# A nanobody against a helix-turn-helix protein, residue by residue

Our starting design is a nanobody of 126 residues, and its target is a helix-turn-helix domain-containing protein.

Here is the nanobody: EVQLQASGGGLVQAGGSLRLSCAASGRTVSDFQNAWFRQAPGKEREFVTAITRGGRFPSYTDSVKGRFTISRDNAKNTVYLEMNSLKPEDTAVYYCATKEDKLNVISRIISEYDYWGQGTQVTVSS

And here is the target, possibly one domain of the full protein: MSKEGAAGVSKTRTSFYRRLYLAHLIATGTDTVVAIMAATGMPRRTAQDTLSALAELDLLCEFEQTPGARHQQGHYRISDWGPINPAWVAAHIDQIRQTLGYP

Predicted structure:
Amino acid sequence: MSKEGAAGVSKTRTSFYRRLYLAHLIATGTDTVVAIMAATGMPRRTAQDTLSALAELDLLCEFEQTPGARHQQGHYRISDWGPINPAWVAAHIDQIRQTLGYP
Amino acid sequence: EVQLQASGGGLVQAGGSLRLSCAASGRTVSDFQNAWFRQAPGKEREFVTAITRGGRFPSYTDSVKGRFTISRDNAKNTVYLEMNSLKPEDTAVYYCATKEDKLNVISRIISEYDYWGQGTQVTVSS
Repeated sequence: MSKEGAAGVSKTRTSFYRRLYLAHLIATGTDTVVAIMAATGMPRRTAQDTLSALAELDLLCEFEQTPGARHQQGHYRISDWGPINPAWVAAHIDQIRQTLGYP
Repeated sequence: EVQLQASGGGLVQAGGSLRLSCAASGRTVSDFQNAWFRQAPGKEREFVTAITRGGRFPSYTDSVKGRFTISRDNAKNTVYLEMNSLKPEDTAVYYCATKEDKLNVISRIISEYDYWGQGTQVTVSS
């Protein structure tokens, strides 16, 4: 429940921004837990918790077979952005990333 | 552990409707992500639809969107597939399946589903 935020940033804002950032990463090709961990430095549990929390924003995420991969190889995809505007997220992604303290 | 019994298949004319049922025993359907897959003659089993454990977010393969609806009745421990506007290409054996739903993320991958019902045949004539 406690969240690790940058100084002066609320846990609510950090949690919301992390969900947006994760959705953006998935939509732009960083779409496995391992890839997300590598891009952000977040622990596996944080990546998985953030994935499970996308539904709270009515963001629909699905796990599907990676094209050309052998069985059980999968990746995530954002199947419906719901009320979230992905163009807005993309336009503000640097601010979101810096607020979260990710590379 | 959990046993699944699929039923409700049959022969129907194109444009018609059917409701498939997947009755569960052993554990409750609301503990799982519930899905329907289908297998047409000579083809591999493919994803049709699934619903998360919480029941809030159904997902559908593109070819059935707007025509098929997955639902769940926890009191009867049963998952349903309402199929409307049926087409000959919907002809297949339909299978229900369940998996643990740890992430609230629909999985379309067959090998992720732990428990399977026997199939029920749906045949759509033109």

Every structure and binding effect we discuss is computed, and none is measured. Residues are numbered sequentially along each chain, without an antibody numbering scheme.

The nanobody meets the target with its CDR2 and CDR3 loops. In CDR3, I106 and R108 make backbone hydrogen bonds to F63, on a strand of the target. R108 also forms a salt bridge with target E62, though it lies near the like charge of target R77. Around them, the binder's L103 rests on target Q48 and Y76, while V105 and I109 lie along the strand.

In CDR2, S59 hydrogen-bonds to target E62, and F57 leans on target A55, D58 and L60. The binder's R56 pairs with the charge of target D58 and hydrogen-bonds to the backbone of target A55.

Each trial mutates the best design so far, which we will call the template.

## CDR3 against the target's strand and helix

We begin with S107N, in CDR3, where the serine only grazes target F63. Of the two, the template and the S107N variant, the better predicted binder is the variant. The asparagine settles against F63, while the binder's E112 loses its contact with that residue. Probably the longer side chain reaches a surface that serine can hardly cover. We keep N107.

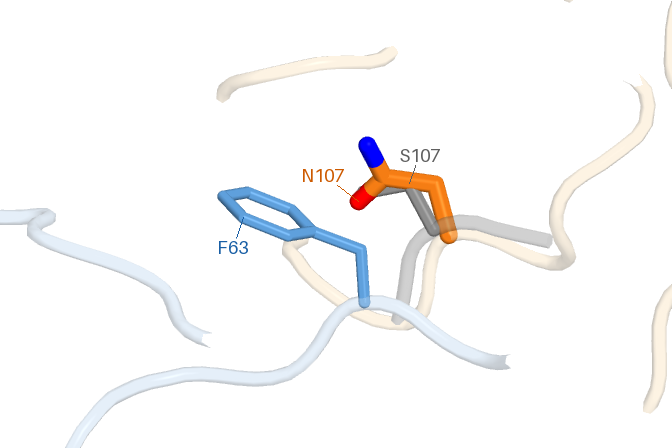
S107N beside target F63, with the old side chain in gray, the new one in orange and the target in blue. Each close-up shows one of several predicted models, with close polar atoms joined by dashes; only those that persist from model to model count as bonds in the text.

Trial 2 is N104L, in the same loop. The asparagine brushes S52 and A55 on a target helix. In the model, N104L appears beneficial to binding. The leucine makes only light contact with target S52, so the contacts do not explain the gain. One possibility is that leucine costs less to withdraw from water than a polar amide does. L104 joins the template.

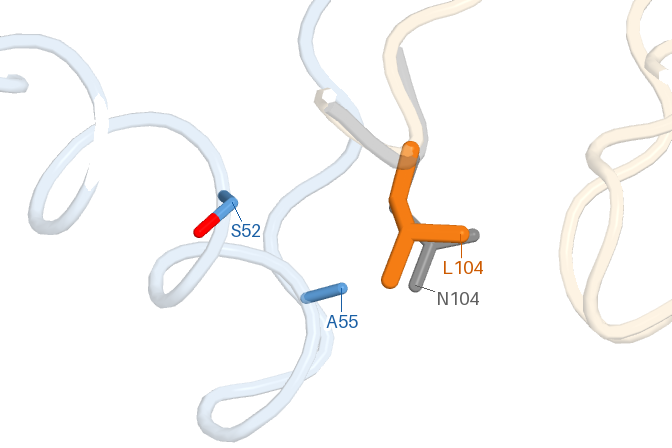
N104L with target S52 and A55.

## Around target L60, E62 and F63

Trial 3 combines P58I and S59N in CDR2 with N107D in CDR3. The proline just reaches target L60, the serine hydrogen-bonds to target E62, and the asparagine rests on target F63. Carrying these mutations, the nanobody is predicted to bind far worse than the template.

The model cannot place it reliably, so we have no new contacts to read. Removing proline may loosen the loop, asparagine may not reproduce the serine's bond, and aspartate brings negative charge toward an acidic strand. We cannot separate these possibilities, and we keep none of the mutations.

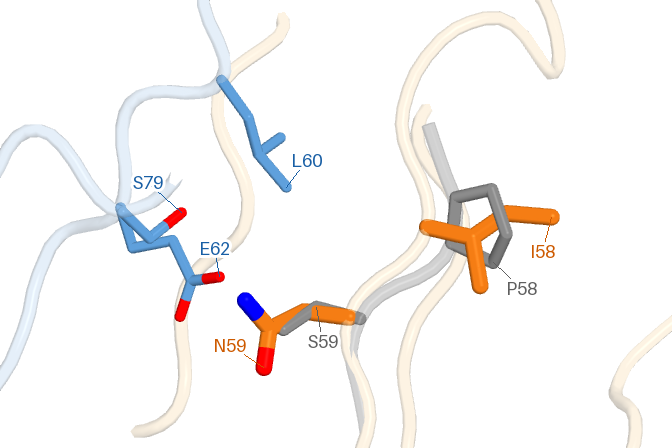
S59N and P58I, with the variant laid onto the template's pose, near target L60, E62 and S79.

Next comes I106Y. This CDR3 isoleucine lies against target E62, and its backbone hydrogen-bonds to that of target C61 and F63. Predicted affinity for I106Y is severely compromised, and no dependable binding position emerges. Backbone pairing needs close, precise alignment, and isoleucine, branched at its beta carbon, favors the extended shape involved. Tyrosine's different shape may upset that fit. I106 stays.

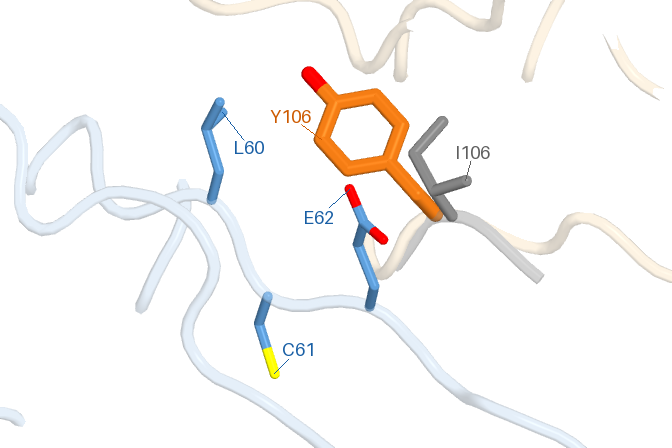
I106Y with target L60, C61 and E62.

## CDR1, CDR2 and the helix side of the site

Trial 5 brings together S30D in CDR1 with G55R and F57H in CDR2. The binder's S30 and G55 have no lasting contact with the target, while F57 sits against target A55, D58 and L60. Between the template and this variant, the prediction favors the variant.

D30 and R55 find no steady partner either, and H57 only skims target D58 and L60. With less packing than before, the contacts offer no explanation. The arginine might feel a distant pull from acidic target residues, but no single mutation can take the credit. All three go forward.

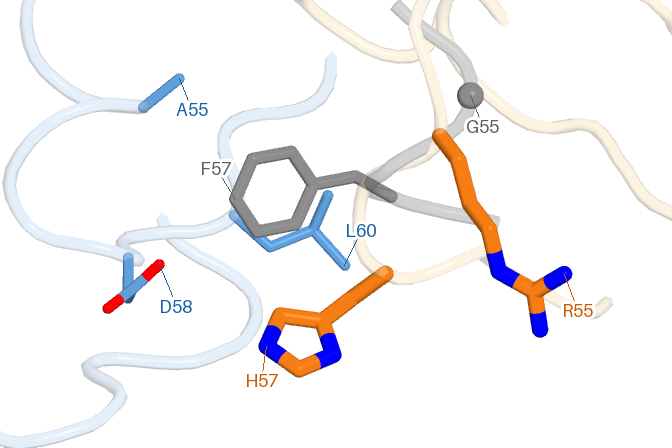
F57H and G55R with target A55, D58 and L60.

Trial 6 is K102R, in CDR3, where the lysine lightly touches target S52. K102R appears inconsequential for predicted binding. Arginine touches that serine just as lightly and carries the same charge, so the target presumably sees little difference. The template keeps K102.

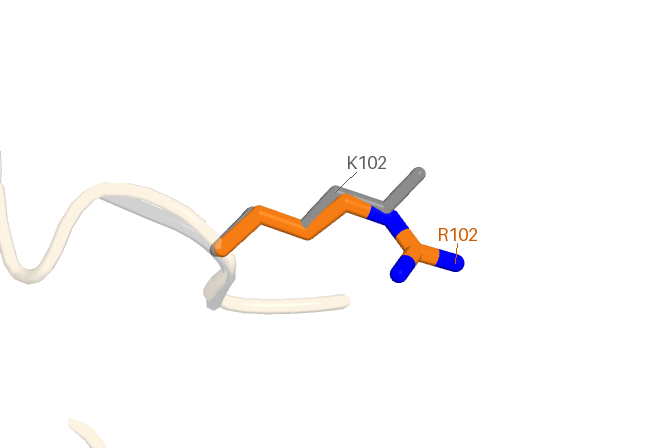
K102R, with no target residue close enough to be drawn.

## Along the target strand

Now take I106L, which moves a methyl branch one carbon outward. Recall that the isoleucine contacts target E62 and pairs its backbone with target C61 and F63. Carrying I106L, the nanobody is expected to bind far worse than the template.

Yet leucine preserves those contacts. The visible loss is further along the loop, where the binder's S111 gives up a hydrogen bond to target Q72. The local contacts do not explain so large a drop, but leucine and tyrosine both lack beta branching, which suggests that isoleucine helps set the shape of CDR3. We retain it.

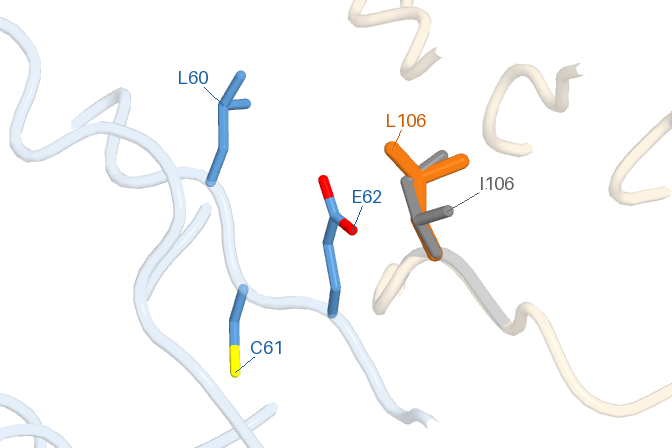
I106L with target L60, C61 and E62.

Trial 8 combines R56N and S59Y in CDR2 with I109S in CDR3. In this template, R56 only brushes target A55 and D58. S59 bonds to target E62, and I109 lies across target F63, E64, Q65 and Q72. Computed affinity for the combination is heavily compromised, and its placement is too uncertain to give contacts. Tyrosine may be too long for the serine's bond, and serine at 109 would offer much less packing surface, but the trial isolates no cause. The template stands.

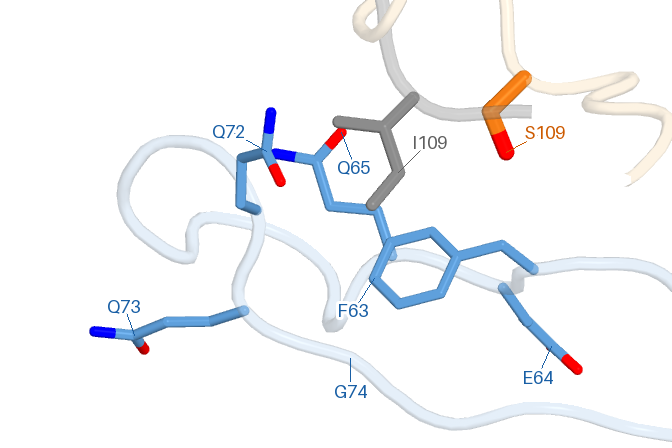
I109S among target F63, E64, Q65 and Q72.

## The CDR2 flank and CDR1

Trial 9 changes the binder's R56 on its own, as R56S. The arginine, again, is in faint contact with target A55 and D58. Of the template and the R56S variant, neither is the better predicted binder. Serine makes no steady contact, so the arginine seems dispensable here, despite its salt bridge in the starting design. This hints that the other mutations mattered more in trial 8, although serine is not asparagine. R56 remains.

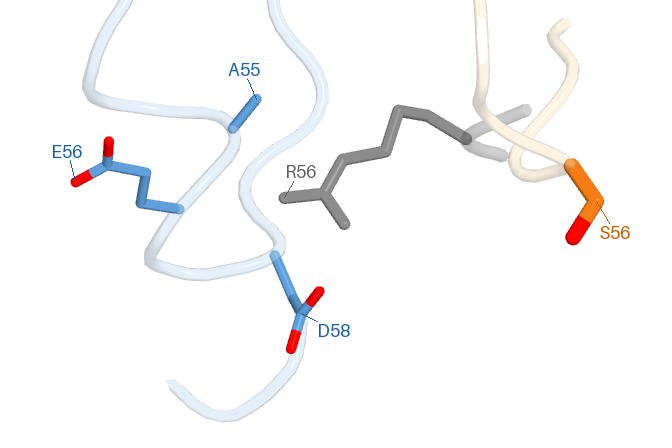
R56S with target A55, E56 and D58.

Next door, R55F replaces a binder arginine that has no stable partner on the target. R55F appears to make no difference to modelled binding. Phenylalanine finds no partner either. Since the charge can go without evident cost, a distant attraction becomes an unlikely account of trial 5. We stay with R55.

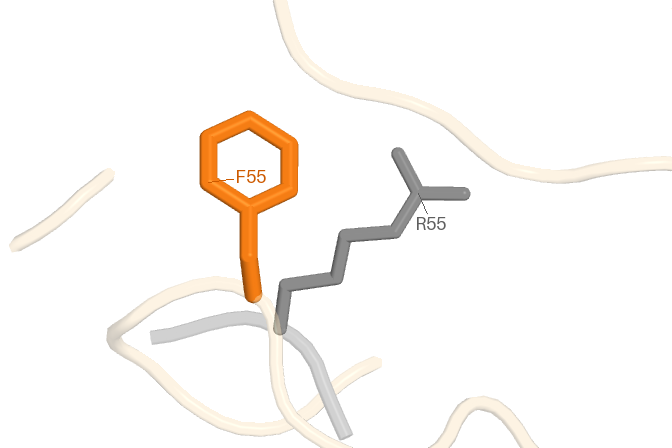
R55F, with no target residue near enough to show.

Trial 11 is T52L, at a CDR2 threonine without consistent target contact. Carrying T52L, the nanobody is predicted to bind better than the template. The leucine just reaches target L60, and the binder's I106 now rests on L60 too, while I109 loses touch with target Q65. A plausible reading is that a small hydrophobic cluster forms around target L60. We carry L52 forward.

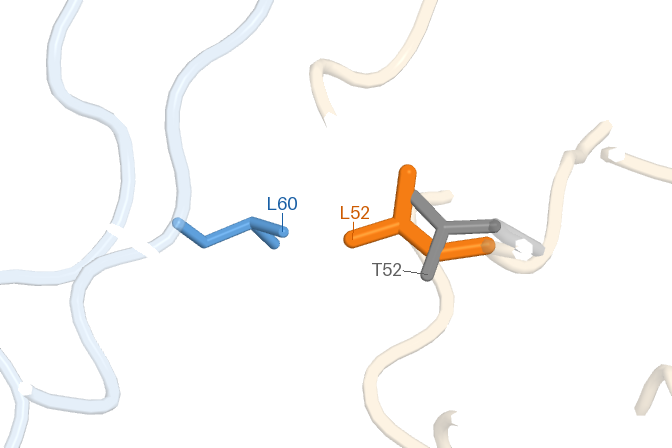
T52L beside target L60.

In CDR1 we try F32L, at a phenylalanine that does not steadily touch the target. Predicted affinity for F32L is improved. Leucine makes no steady contact either, so the interface gives us no explanation. An indirect effect on how the loops sit is possible, but that is conjecture. L32 enters the template.

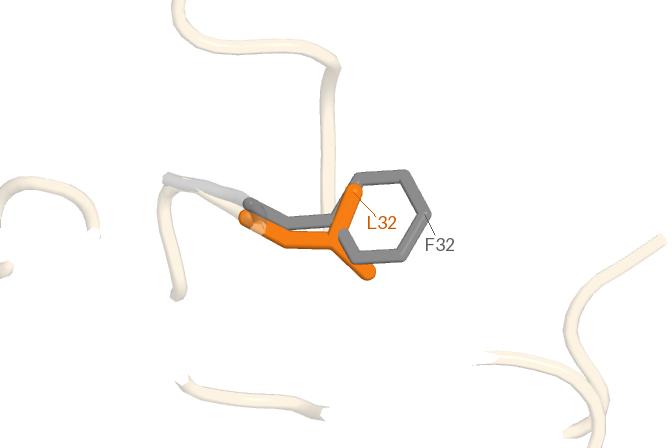
F32L, with no target residue within drawing distance.

## CDR3 side chains, from helix to strand

Trial 13 is N107W, replacing the asparagine that lies against target F63. Between the template and the N107W variant, the prediction favors neither. Tryptophan also rests on F63. Elsewhere, the binder's R55 gains contact with target A55, and R108 adds packing against target E62 and a salt bridge with target E64. So extra contacts need not improve a prediction. Perhaps reaching F63 is enough at this position, and asparagine already does so. N107 stays.

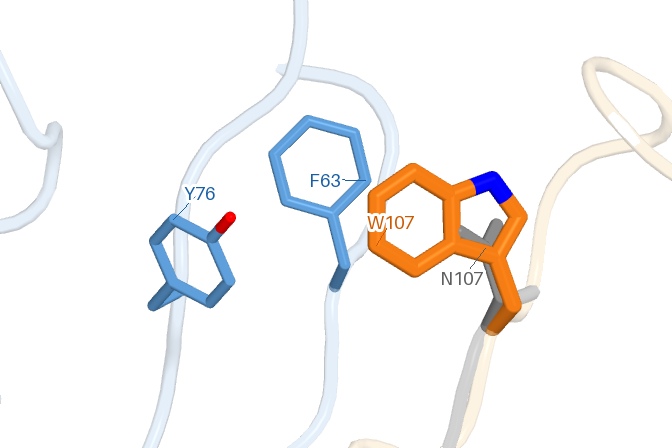
N107W with target F63 and Y76.

Trial 14 repeats K102R on the updated template, where the lysine still grazes target S52. K102R again appears inconsequential for computed binding. Arginine keeps that faint contact, and the binder's R56 gains a hydrogen bond to the backbone of target A55. Position 102 is probably too peripheral for the choice between these basic residues to matter. We keep lysine.

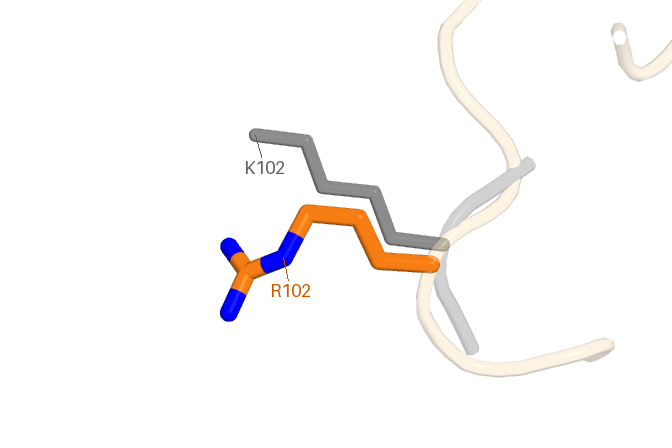
K102R on the updated template, with no target residue close enough to appear.

Then comes I110A, at a CDR3 isoleucine with no persistent target contact. Carrying I110A, the nanobody is expected to bind like the template. Alanine has no such contact either, which suggests that this side chain contributes little even though its neighbors meet the target. The template is unchanged.

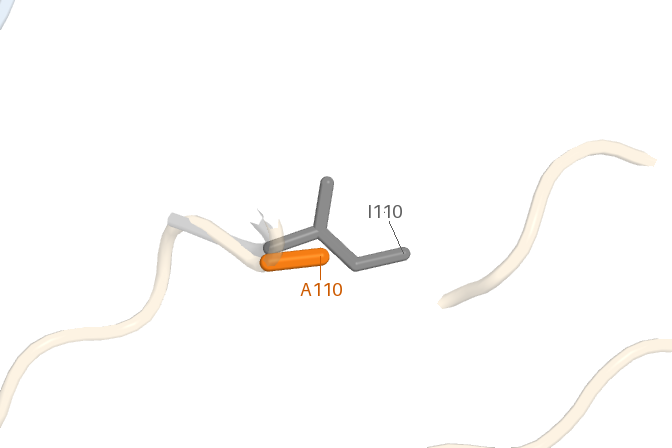
I110A, with no target residue near enough to be drawn.

Trial 16 is I109L, where the isoleucine sits against target F63 and E64. Modelled affinity for I109L is essentially unaltered. Leucine covers the same residues and also reaches target Q65. Compare the identical swap at 106: position 109 seems to supply hydrophobic surface with less dependence on branching. We leave I109 in place.

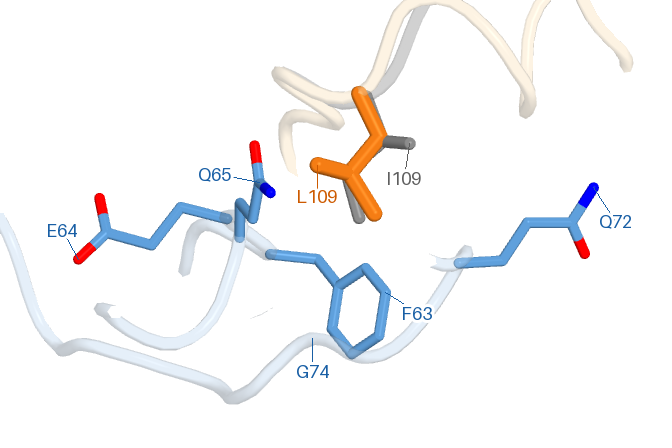
I109L with target F63, E64, Q65, Q72 and G74.

## The whole interface

The best design overall comes from trial 12 and carries S30D, F32L, T52L, G55R, F57H, N104L and S107N. It is predicted to bind far better than the start, with a confidently modelled interface.

Its sequence is: EVQLQASGGGLVQAGGSLRLSCAASGRTVDDLQNAWFRQAPGKEREFVTAILRGRRHPSYTDSVKGRFTISRDNAKNTVYLEMNSLKPEDTAVYYCATKEDKLLVINRIISEYDYWGQGTQVTVSS

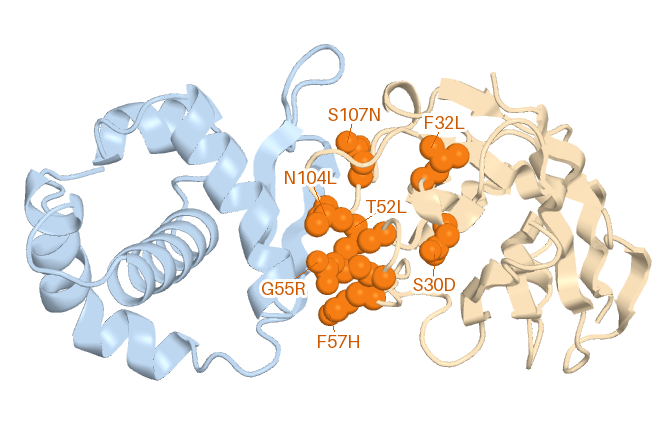
The final complex, with the target in pale blue, the binder in pale orange and side chains that differ from the start as orange spheres.

So what does this target want? The predictions favor a CDR3 that pairs with the target strand at C61 and F63, through the backbones of binder I106 and R108. They favor isoleucine specifically at 106, a side chain that reaches target F63 at 107, and isoleucine or leucine at 109. Leucine is also preferred at binder 104, which ends up against target A55, and at binder 52, near target L60. The preference for leucine at binder 32 remains unexplained.

The favored design keeps hydrophobic packing from L103 and V105, polar bonds from S59 and R108 to target E62, and a hydrogen bond from S111 to target Q72, though none of these residues is tested alone. Binder positions 55, 56, 102 and 110 tolerate the single mutations tried.

The predictions argue against leucine or tyrosine at 106. They also disfavor the combinations that replace S59 while, among other changes, putting an acid at 107 or a small polar residue at 109.